Target, a DUF5655 domain-containing protein from Paracoccaceae: MKIADLRDEIVAAEAKAAFDVLVDGFAALAGFSVQAHEQGFLNSLRIRRGDDFCFAAIPNDEWVLAYIRRPELRRGQLTPESVMAAFPEARLNNKGEIILRIRDAATAARWLEMIRAVA

Starting nanobody binder, numbered sequentially along its chain: DVQLVESGGGLVNPGGSLRLSCAASGRLTRRTIMGWFRQAPGKEREFVVAISRGGDTKDAVSLEGRFTISRDNAKNTVYLQINSLRPEDTAVYYCASRLNEELEISFGPEYYEYWGQGTLVTVSS

The predicted pose of the binder on its target:
């Protein structure tokens, strides 16, 4: 599955732009890899720091659902408190991972800036 | 918003088969997951089976493959084929929908946002 196929799952132009910002931004970070992944009920953008699956993005019609996964949280640089202070709409899911619905490129850029600061 | 209407419930003999329908309307997206749940008297509502708009399916292991979900995207309808019916399959069957917002999707009823009113299946004992 190609990254372009994930992008095509998005309907809203603003959310497509957010997706492009996330792809380009993560790809520009040293030591990070970005891959489209096809699995079962879900296609996702998977972002690895080395071998660790640390971030994800799930395309939706009107937003991109961004993830900070447990391996990244275990680094201790991003916490639910710090992320929710910067992004009040961010939530913890049932698995202790941080999720945010990102609807536009400006929010995606802010998300990446936070991540780049601790990369 | 999504509206869901189940049909096809009724009284059946053990060993028989039944097909339930769930007509969906409203705001359906590529990320919409449709599912079937059931609730027997005195029991909690339990997961039966789910399907994505792309046709990926998941069923409850305890049901031994007797329950098959399918879809007709042109009609926005999902179907539940129930084979080899047993008295313990007697329950109200509910159609439900959710957006897939989990990287590792969970199928419990707490994750589903919209629900139909249910259709009763009675298997004679």
């Amino acid at each position: 599955m190609k990254i372009a196929d994930l992008r095509d799952e998005i309907v809203a132009a603003e959310a497509k732009a957010a997706f492009d910002v996330l792809v380009d931004g993560f790809a520009a970070l040293a030591g990070f890899s970005v891959q489209a992944h096809e699995q079962g009920f879900l296609n996702s953008l998977r972002i690895r720091r080395g071998d660790d699956f640390c971030f994800a993005a799930i395309p939706n019609d009107e937003w991109v659902l961004a993830y900070i996964r447990r391996p990244e949280l275990r680094r201790g640089q991003l916490t639910p408190e710090s992320v929710m202070a910067a992004f009040p709409e961010a939530r913890l899911n049932n698995k202790g991972e941080i999720i945010l619905r990102i609807r536009d490129a400006a929010t995606a850029a802010r998300w990446l800036e936070m991540i780049r600061a601790v990369a | 918003d999504v509206q869901l209407v189940e049909s096809g419930g009724g009284l059946v003999n053990p060993g028989g088969s039944l097909r339930l329908s769930c007509a969906a309307s409203g705001r359906l997206t590529r990320r919409t997951i449709m599912g079937w749940f059931r609730q027997a008297p005195g029991k909690e509502r339990e997961f039966v089976v789910a399907i994505s708009r792309g046709g990926d399916t998941k069923d409850a292991v305890s049901l031994e493959g007797r329950f098959t979900i399918s879809r007709d995207n042109a009609k926005n309808t999902v179907y539940l084929q129930i084979n080899s019916l047993r008295p313990e399959d007697t329950a109200v069957y509910y159609c439900a929908s959710r957006l897939n917002e989990e990287l590792e999707i969970s199928f419990g009823p707490e994750y589903y946002e919209y629900w139909g009113q249910g259709t009763l299946v009675t298997v004679s004992s």

All structures and outcomes below are a structural model's predictions, plausible but untested by experiment.

## Variant 1

Q: Suppose the binder carries E to G at position 104. Is it predicted to bind more poorly?

A: Yes, more poorly. In the parent, the best design so far, E104 of CDR3 hydrogen-bonds through its backbone to target K95. The variant cannot be placed reliably on the target. Glycine could make the same bond, so added loop flexibility may be the cost.

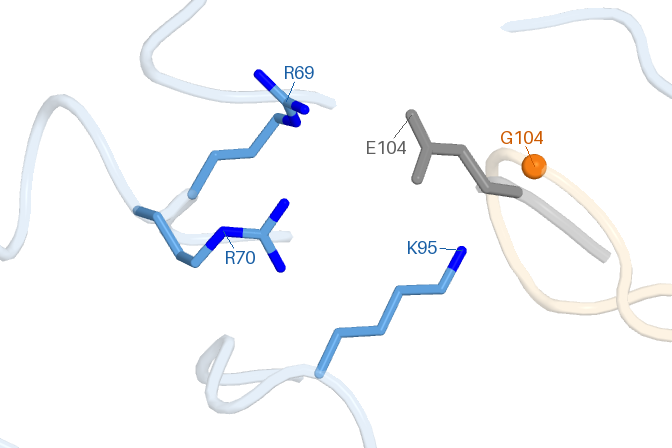
E to G at position 104 near target R69, R70 and K95, with the old side chain gray, the new orange and target residues blue. In every panel, a dashed line is a polar contact in that particular model; the discussion ignores those that don't recur across predictions.

## Variant 2

Q: Would R to L at position 30, with L to F at position 103, change predicted binding?

A: Yes, it strengthens, and both mutations carry forward. In CDR1, L30 still rests against target E9 and adds backbone hydrogen bonds to target N60 and D61. In CDR3, F103 keeps leucine's contacts with target L42, F53, A56, I58, Y67 and R69 and also reaches S44 and R46, though the backbone bond to Y67 goes. Binder R53 and E104 gain salt bridges to target D61 and K95, respectively. The ring may fill this largely hydrophobic pocket better, but neither mutation is tested alone.

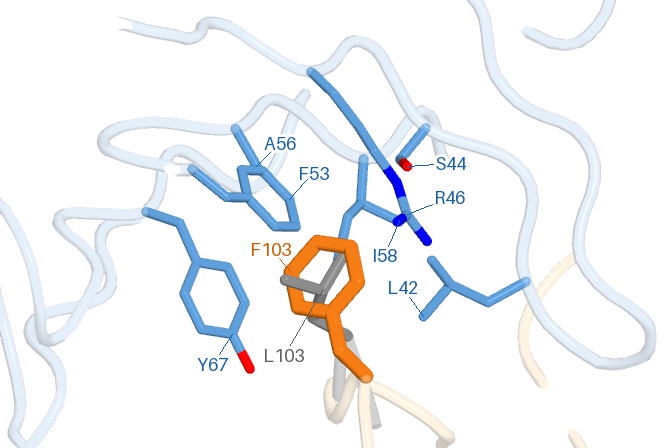
L to F at position 103 among target L42, F53, I58 and Y67.

## Variant 3

Q: Do G to Q at position 54 and Y to F at position 112 raise predicted binding?

A: They don't; it is about flat, and the parent stays. Neither position, in CDR2 and CDR3 respectively, holds a lasting target contact before or after, which probably explains the tolerance.

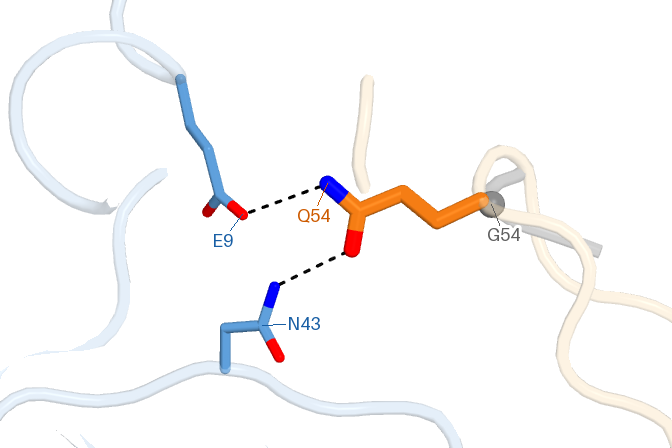
G to Q at position 54, with target E9 and N43.

## Variant 4

Q: Does R to Y at position 31 damage modelled binding?

A: It does, severely. The parent's R31, in CDR1, forms a salt bridge with target E9, hydrogen-bonds to the backbone of P59 and lies against I58 and N60. No dependable complex emerges with tyrosine, which lacks the charge and probably cannot reproduce this network.

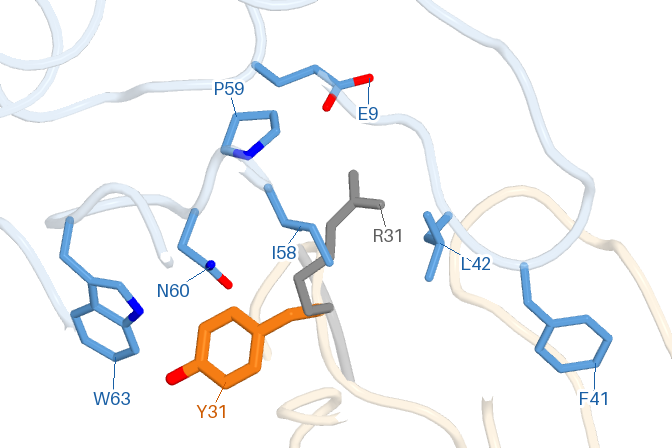
R to Y at position 31 near target E9, I58, P59 and N60.

## Variant 5

Q: For predicted affinity, is E to Q at position 102 plus E to D at position 104 enhancing, neutral or detrimental?

A: Strongly detrimental. In the parent's CDR3, E102 hydrogen-bonds to target N94, while E104 holds target K95 by a salt bridge and a backbone bond. The variant's placement is uncertain. Lost charge at 102, shorter reach at 104 or both could be responsible.

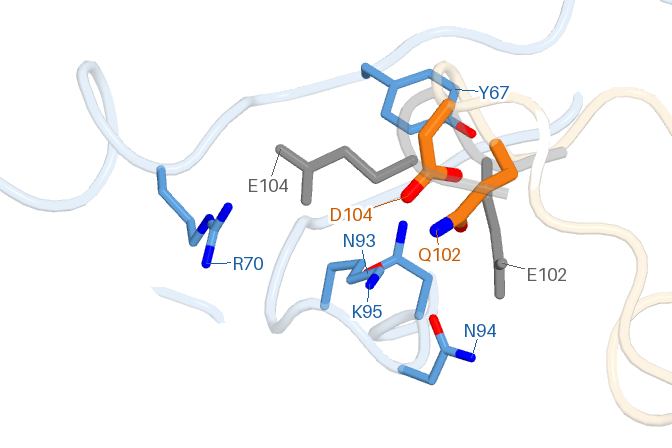
E to Q at position 102 and E to D at position 104 near target N94 and K95.

## Variant 6

Q: If I introduce R to E at position 31 and E to M at position 101, does predicted binding go down?

A: Yes, it drops sharply, and no binding mode is clear. Each mutation removes one side of a salt bridge: binder R31 pairs with target E9, and E101 of CDR3 with target R101. Glutamate at 31 may also repel E9.

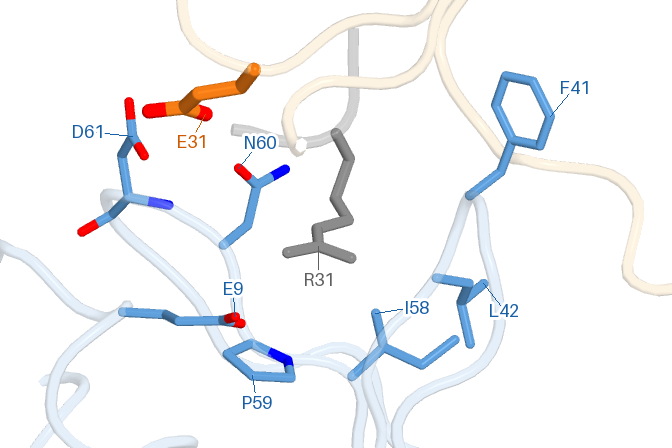
R to E at position 31, laid onto the parent's pose near target E9, P59 and N60.

## Variant 7

Q: Suppose R to K at position 31 and L to D at position 99 are present. Is a poorer binder expected?

A: Yes, a far poorer one, which the model cannot position with confidence. Lysine keeps the charge that suits target E9 but lacks arginine's broad hydrogen-bonding head. The parent's L99, in CDR3, only grazes target N60, W63 and R101, although aspartate there might disturb the loop. The two effects cannot be separated.

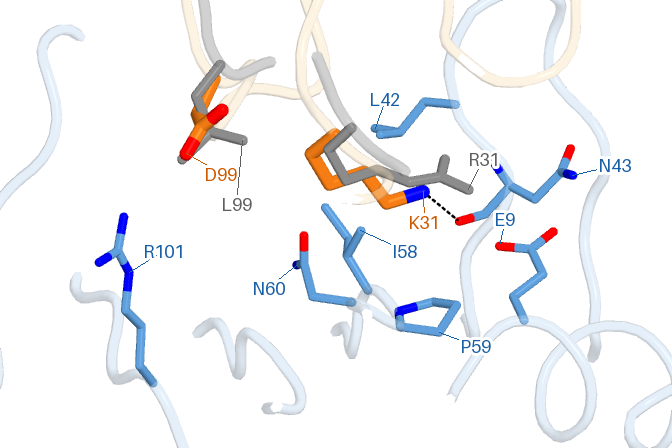
R to K at position 31 and L to D at position 99, with target E9, N60 and R101.

## Variant 8

Q: Would A to P at position 50 and T to V at position 57 leave modelled binding any different?

A: Yes, weaker. Both CDR2 residues brush target F41 in the parent, and neither replacement keeps a steady contact. Such light contacts may not explain the whole loss; proline could also distort the strand leading into the loop.

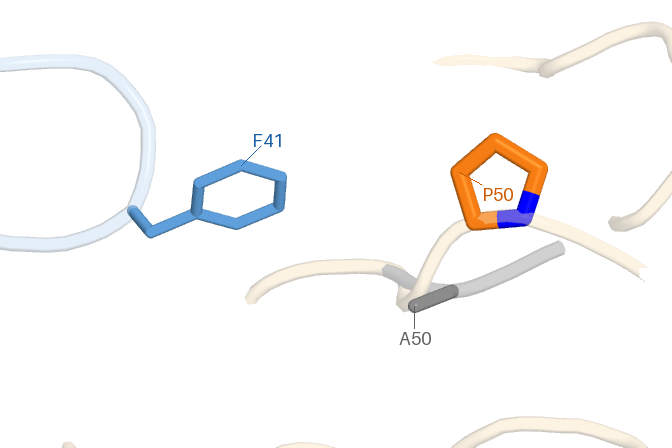
A to P at position 50, with target F41.

## Variant 9

Q: Does L to Y at position 30 raise predicted binding?

A: It doesn't; it lowers it greatly. Binder Y30 still meets target E9, but the backbone bonds to target N60 and D61 vanish, as does binder T29's bond to N60. The bulkier ring probably shifts CDR1, and new contacts elsewhere with target F41 and Y67 do not compensate.

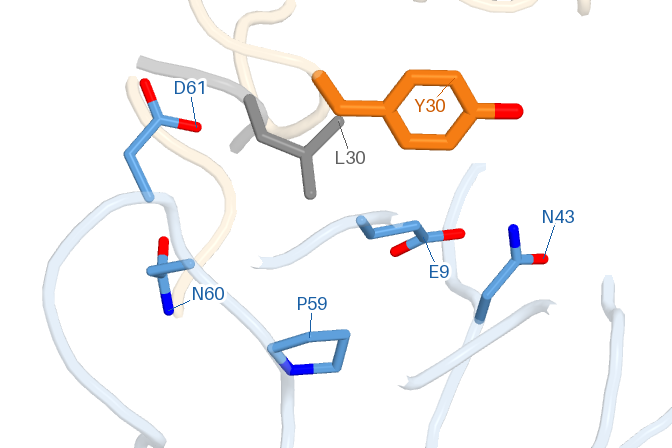
L to Y at position 30 near target E9, N60 and D61.

## Variant 10

Q: Do E to S at position 101 and F to W at position 103 damage computed binding?

A: They do; it suffers badly, leaving no trustworthy pose. Serine cannot replace binder E101's salt bridge to target R101 and offers less surface to target L65. Tryptophan may be too large for the pocket around binder F103. Either could account for the loss.

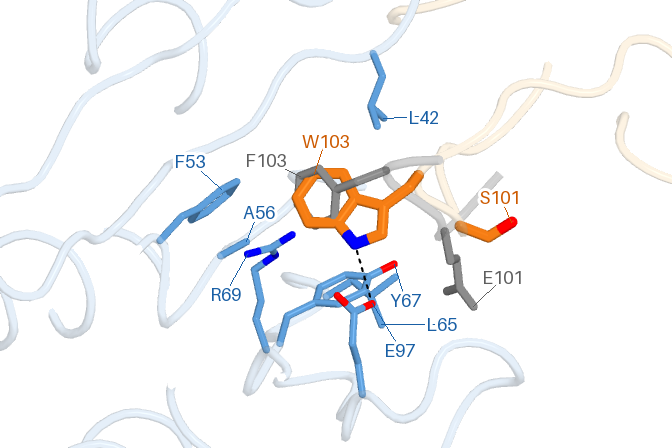
E to S at position 101 and F to W at position 103, with target F53, L65 and Y67.

## Variant 11

Q: Is the predicted effect of E to F at both positions 101 and 102 enhancing, neutral or detrimental?

A: Highly detrimental, with the bound arrangement unresolved. The parent's glutamates engage target R101 and N94. Phenylalanine side chains offer neither charge nor conventional hydrogen bonds, so they plausibly suit these polar partners poorly.

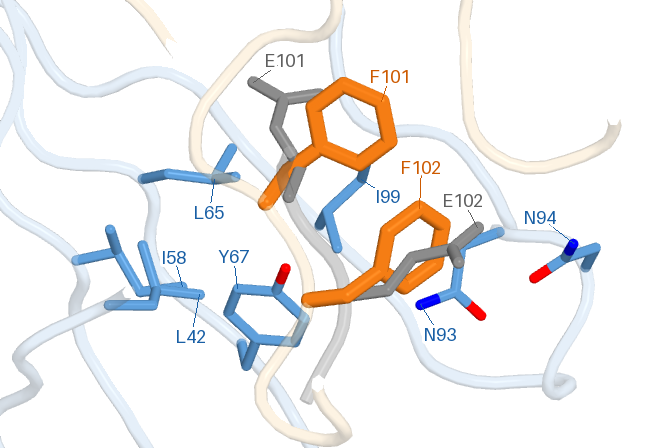
E to F at positions 101 and 102 near target L65, Y67 and N94.

## Variant 12

Q: If I introduce I to W at position 33 and F to W at position 103, does modelled binding fall?

A: Yes, steeply. The parent's I33, in CDR1, leans on target F41, while F103 occupies the pocket lined by target L42, I58 and Y67. Tryptophan could crowd either site, but the complex is too uncertain to tell. Both variants with W103 fare badly, though neither isolates it.

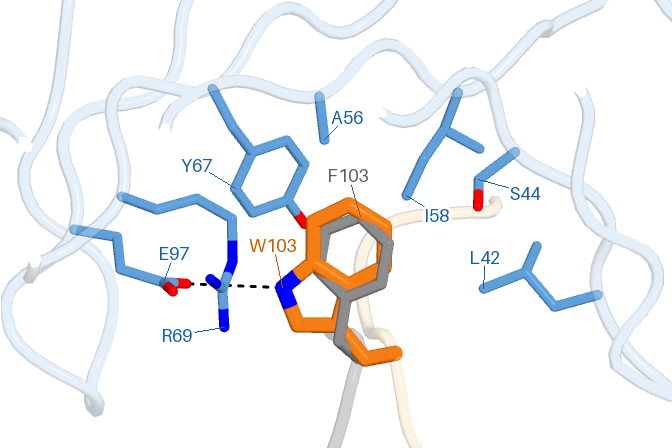
F to W at position 103 among target L42, I58, Y67 and R69.

## Variant 13

Q: Suppose the binder has N to V at position 100 and Y to F at position 112. Is it predicted to be a poorer binder?

A: No, a better one, and it becomes the parent. In CDR3, N100's hydrogen bond to the backbone of target F41 gives way to a light touch of V100 on target L42. Binder R31 now bonds to that backbone instead, and binder I105 meets F41. Position 112 still has no stable contact. Valine may suit these nonpolar neighbours, but its contribution is not isolated.

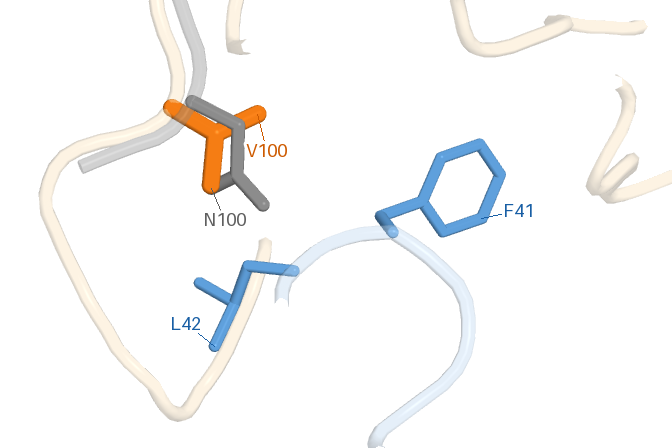
N to V at position 100 beside target F41 and L42.

## Variant 14

Q: Would L to A at position 28 and R to N at position 31 alter predicted binding?

A: Yes, it becomes much weaker. Neither new CDR1 residue stays in contact with the target. L28 only skims target D61 in the parent, whereas R31 ties together target E9 and the backbones of F41 and P59. Short, neutral asparagine seems unable to span them, although the alanine may contribute too.

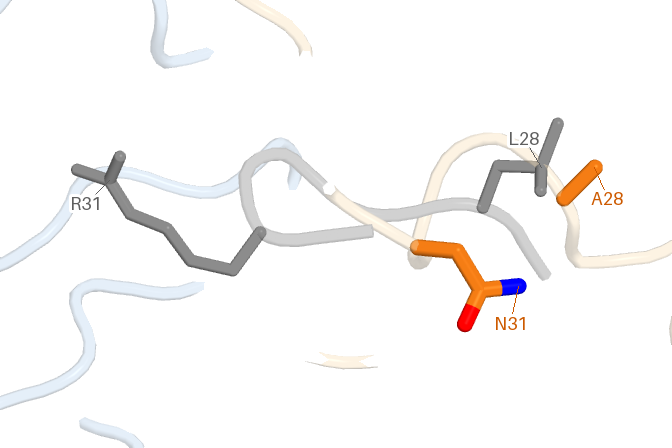
L to A at position 28 and R to N at position 31, with the parent laid onto the variant's pose and no target residues drawn.

## Variant 15

Q: Do R to K at position 31 and D to V at position 56 raise computed binding?

A: They don't; they lower it. Binder K31 retains the bonds to target E9 and P59, but loses the F41 backbone bond and the packing against L42 and I58. In CDR2, V56 keeps contact with target G40 and adds F41. Positive charge alone seems insufficient at 31, though lysine is only tested alongside other mutations.

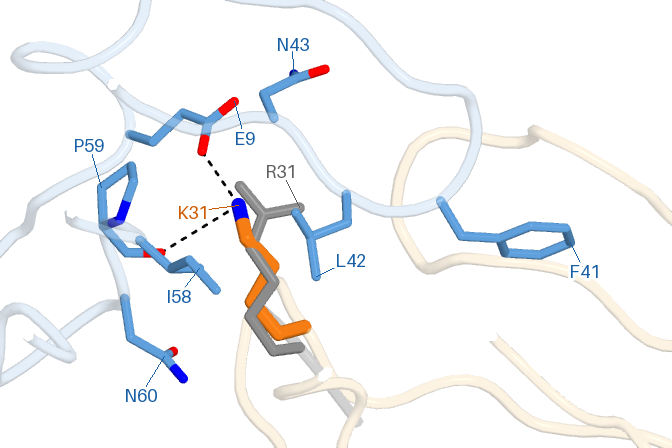
R to K at position 31 near target E9, F41, I58 and P59.

## Variant 16

Q: Does I to E at position 105 damage predicted binding?

A: It doesn't; binding improves, and the mutation is kept. In CDR3, I105 sits against target F41, whereas E105 only brushes Q39, G40 and F41. Binder V100 now settles against target F41 and L42, while binder D56 leaves target G40. Glutamate forms no salt bridge with the target, so the benefit may be indirect, through how the loop sits.

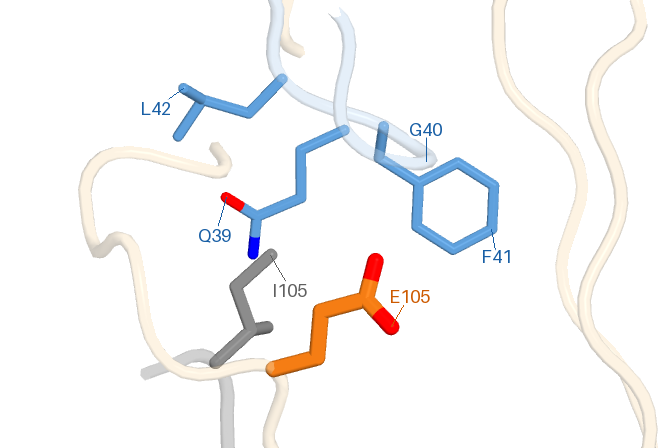
I to E at position 105 near target Q39, G40 and F41.

## Variant 17

Q: How do L to Y at position 30 and L to F at position 99 classify for predicted affinity: enhancing, neutral or detrimental?

A: Very detrimental, and the model finds no convincing placement. Tyrosine may again break position 30's backbone bonds to target N60 and D61, as in variant 9. The effect of enlarging binder L99, which lightly contacts target N60, W63 and R101, remains unknown.

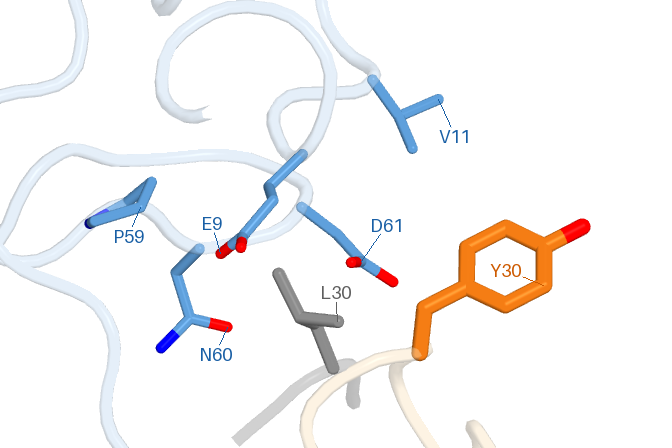
L to Y at position 30, with target E9, N60 and D61.

## Variant 18

Q: If I introduce T to M at position 29 and F to K at position 107, is binding expected to go down?

A: Yes, a long way. Methionine lacks the hydroxyl with which T29 of CDR1 probably bonds to target N60, and lysine removes the CDR3 ring resting on target F41. Without a reliable pose for the variant, either loss is a plausible cause.

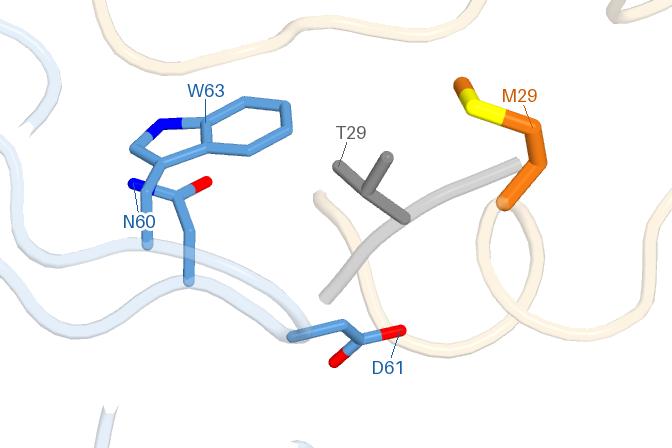
T to M at position 29 near target N60, D61 and W63.

## What the target wants

The best design overall is variant 16: DVQLVESGGGLVNPGGSLRLSCAASGRLTLRTIMGWFRQAPGKEREFVVAISRGGDTKDAVSLEGRFTISRDNAKNTVYLQINSLRPEDTAVYYCASRLVEEFEESFGPEYFEYWGQGTLVTVSS

It is predicted to bind far better than the start, and carries R to L at position 30, N to V at 100, L to F at 103, I to E at 105 and Y to F at 112.

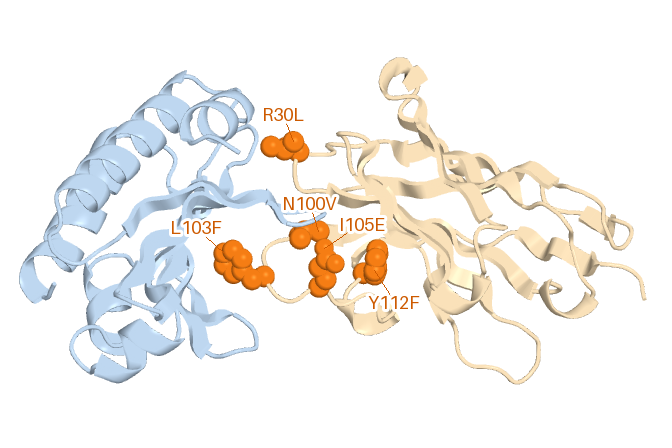
The final complex, with the target pale blue, the binder pale orange and side chains that differ from the start as orange spheres.

In CDR1, the predictions favor arginine at 31, linking target E9 to the F41 and P59 backbones, with threonine at 29 and leucine at 30 along the target's N60–D61 loop. In CDR3, they favor phenylalanine at 103 for the largely hydrophobic pocket, and glutamates at 101 and 104 for target R101 and K95. Target F41 is best surrounded by a partly nonpolar cradle that includes binder I33, A50, V100 and F107, while nearby position 105 does better with glutamate than isoleucine.

Single mutations argue against tyrosine at 30 or 31 and glycine at 104. Paired mutations argue, less specifically, against the other replacements tried for R31, tryptophan at 103, proline at 50, and giving up E101, E102 or F107.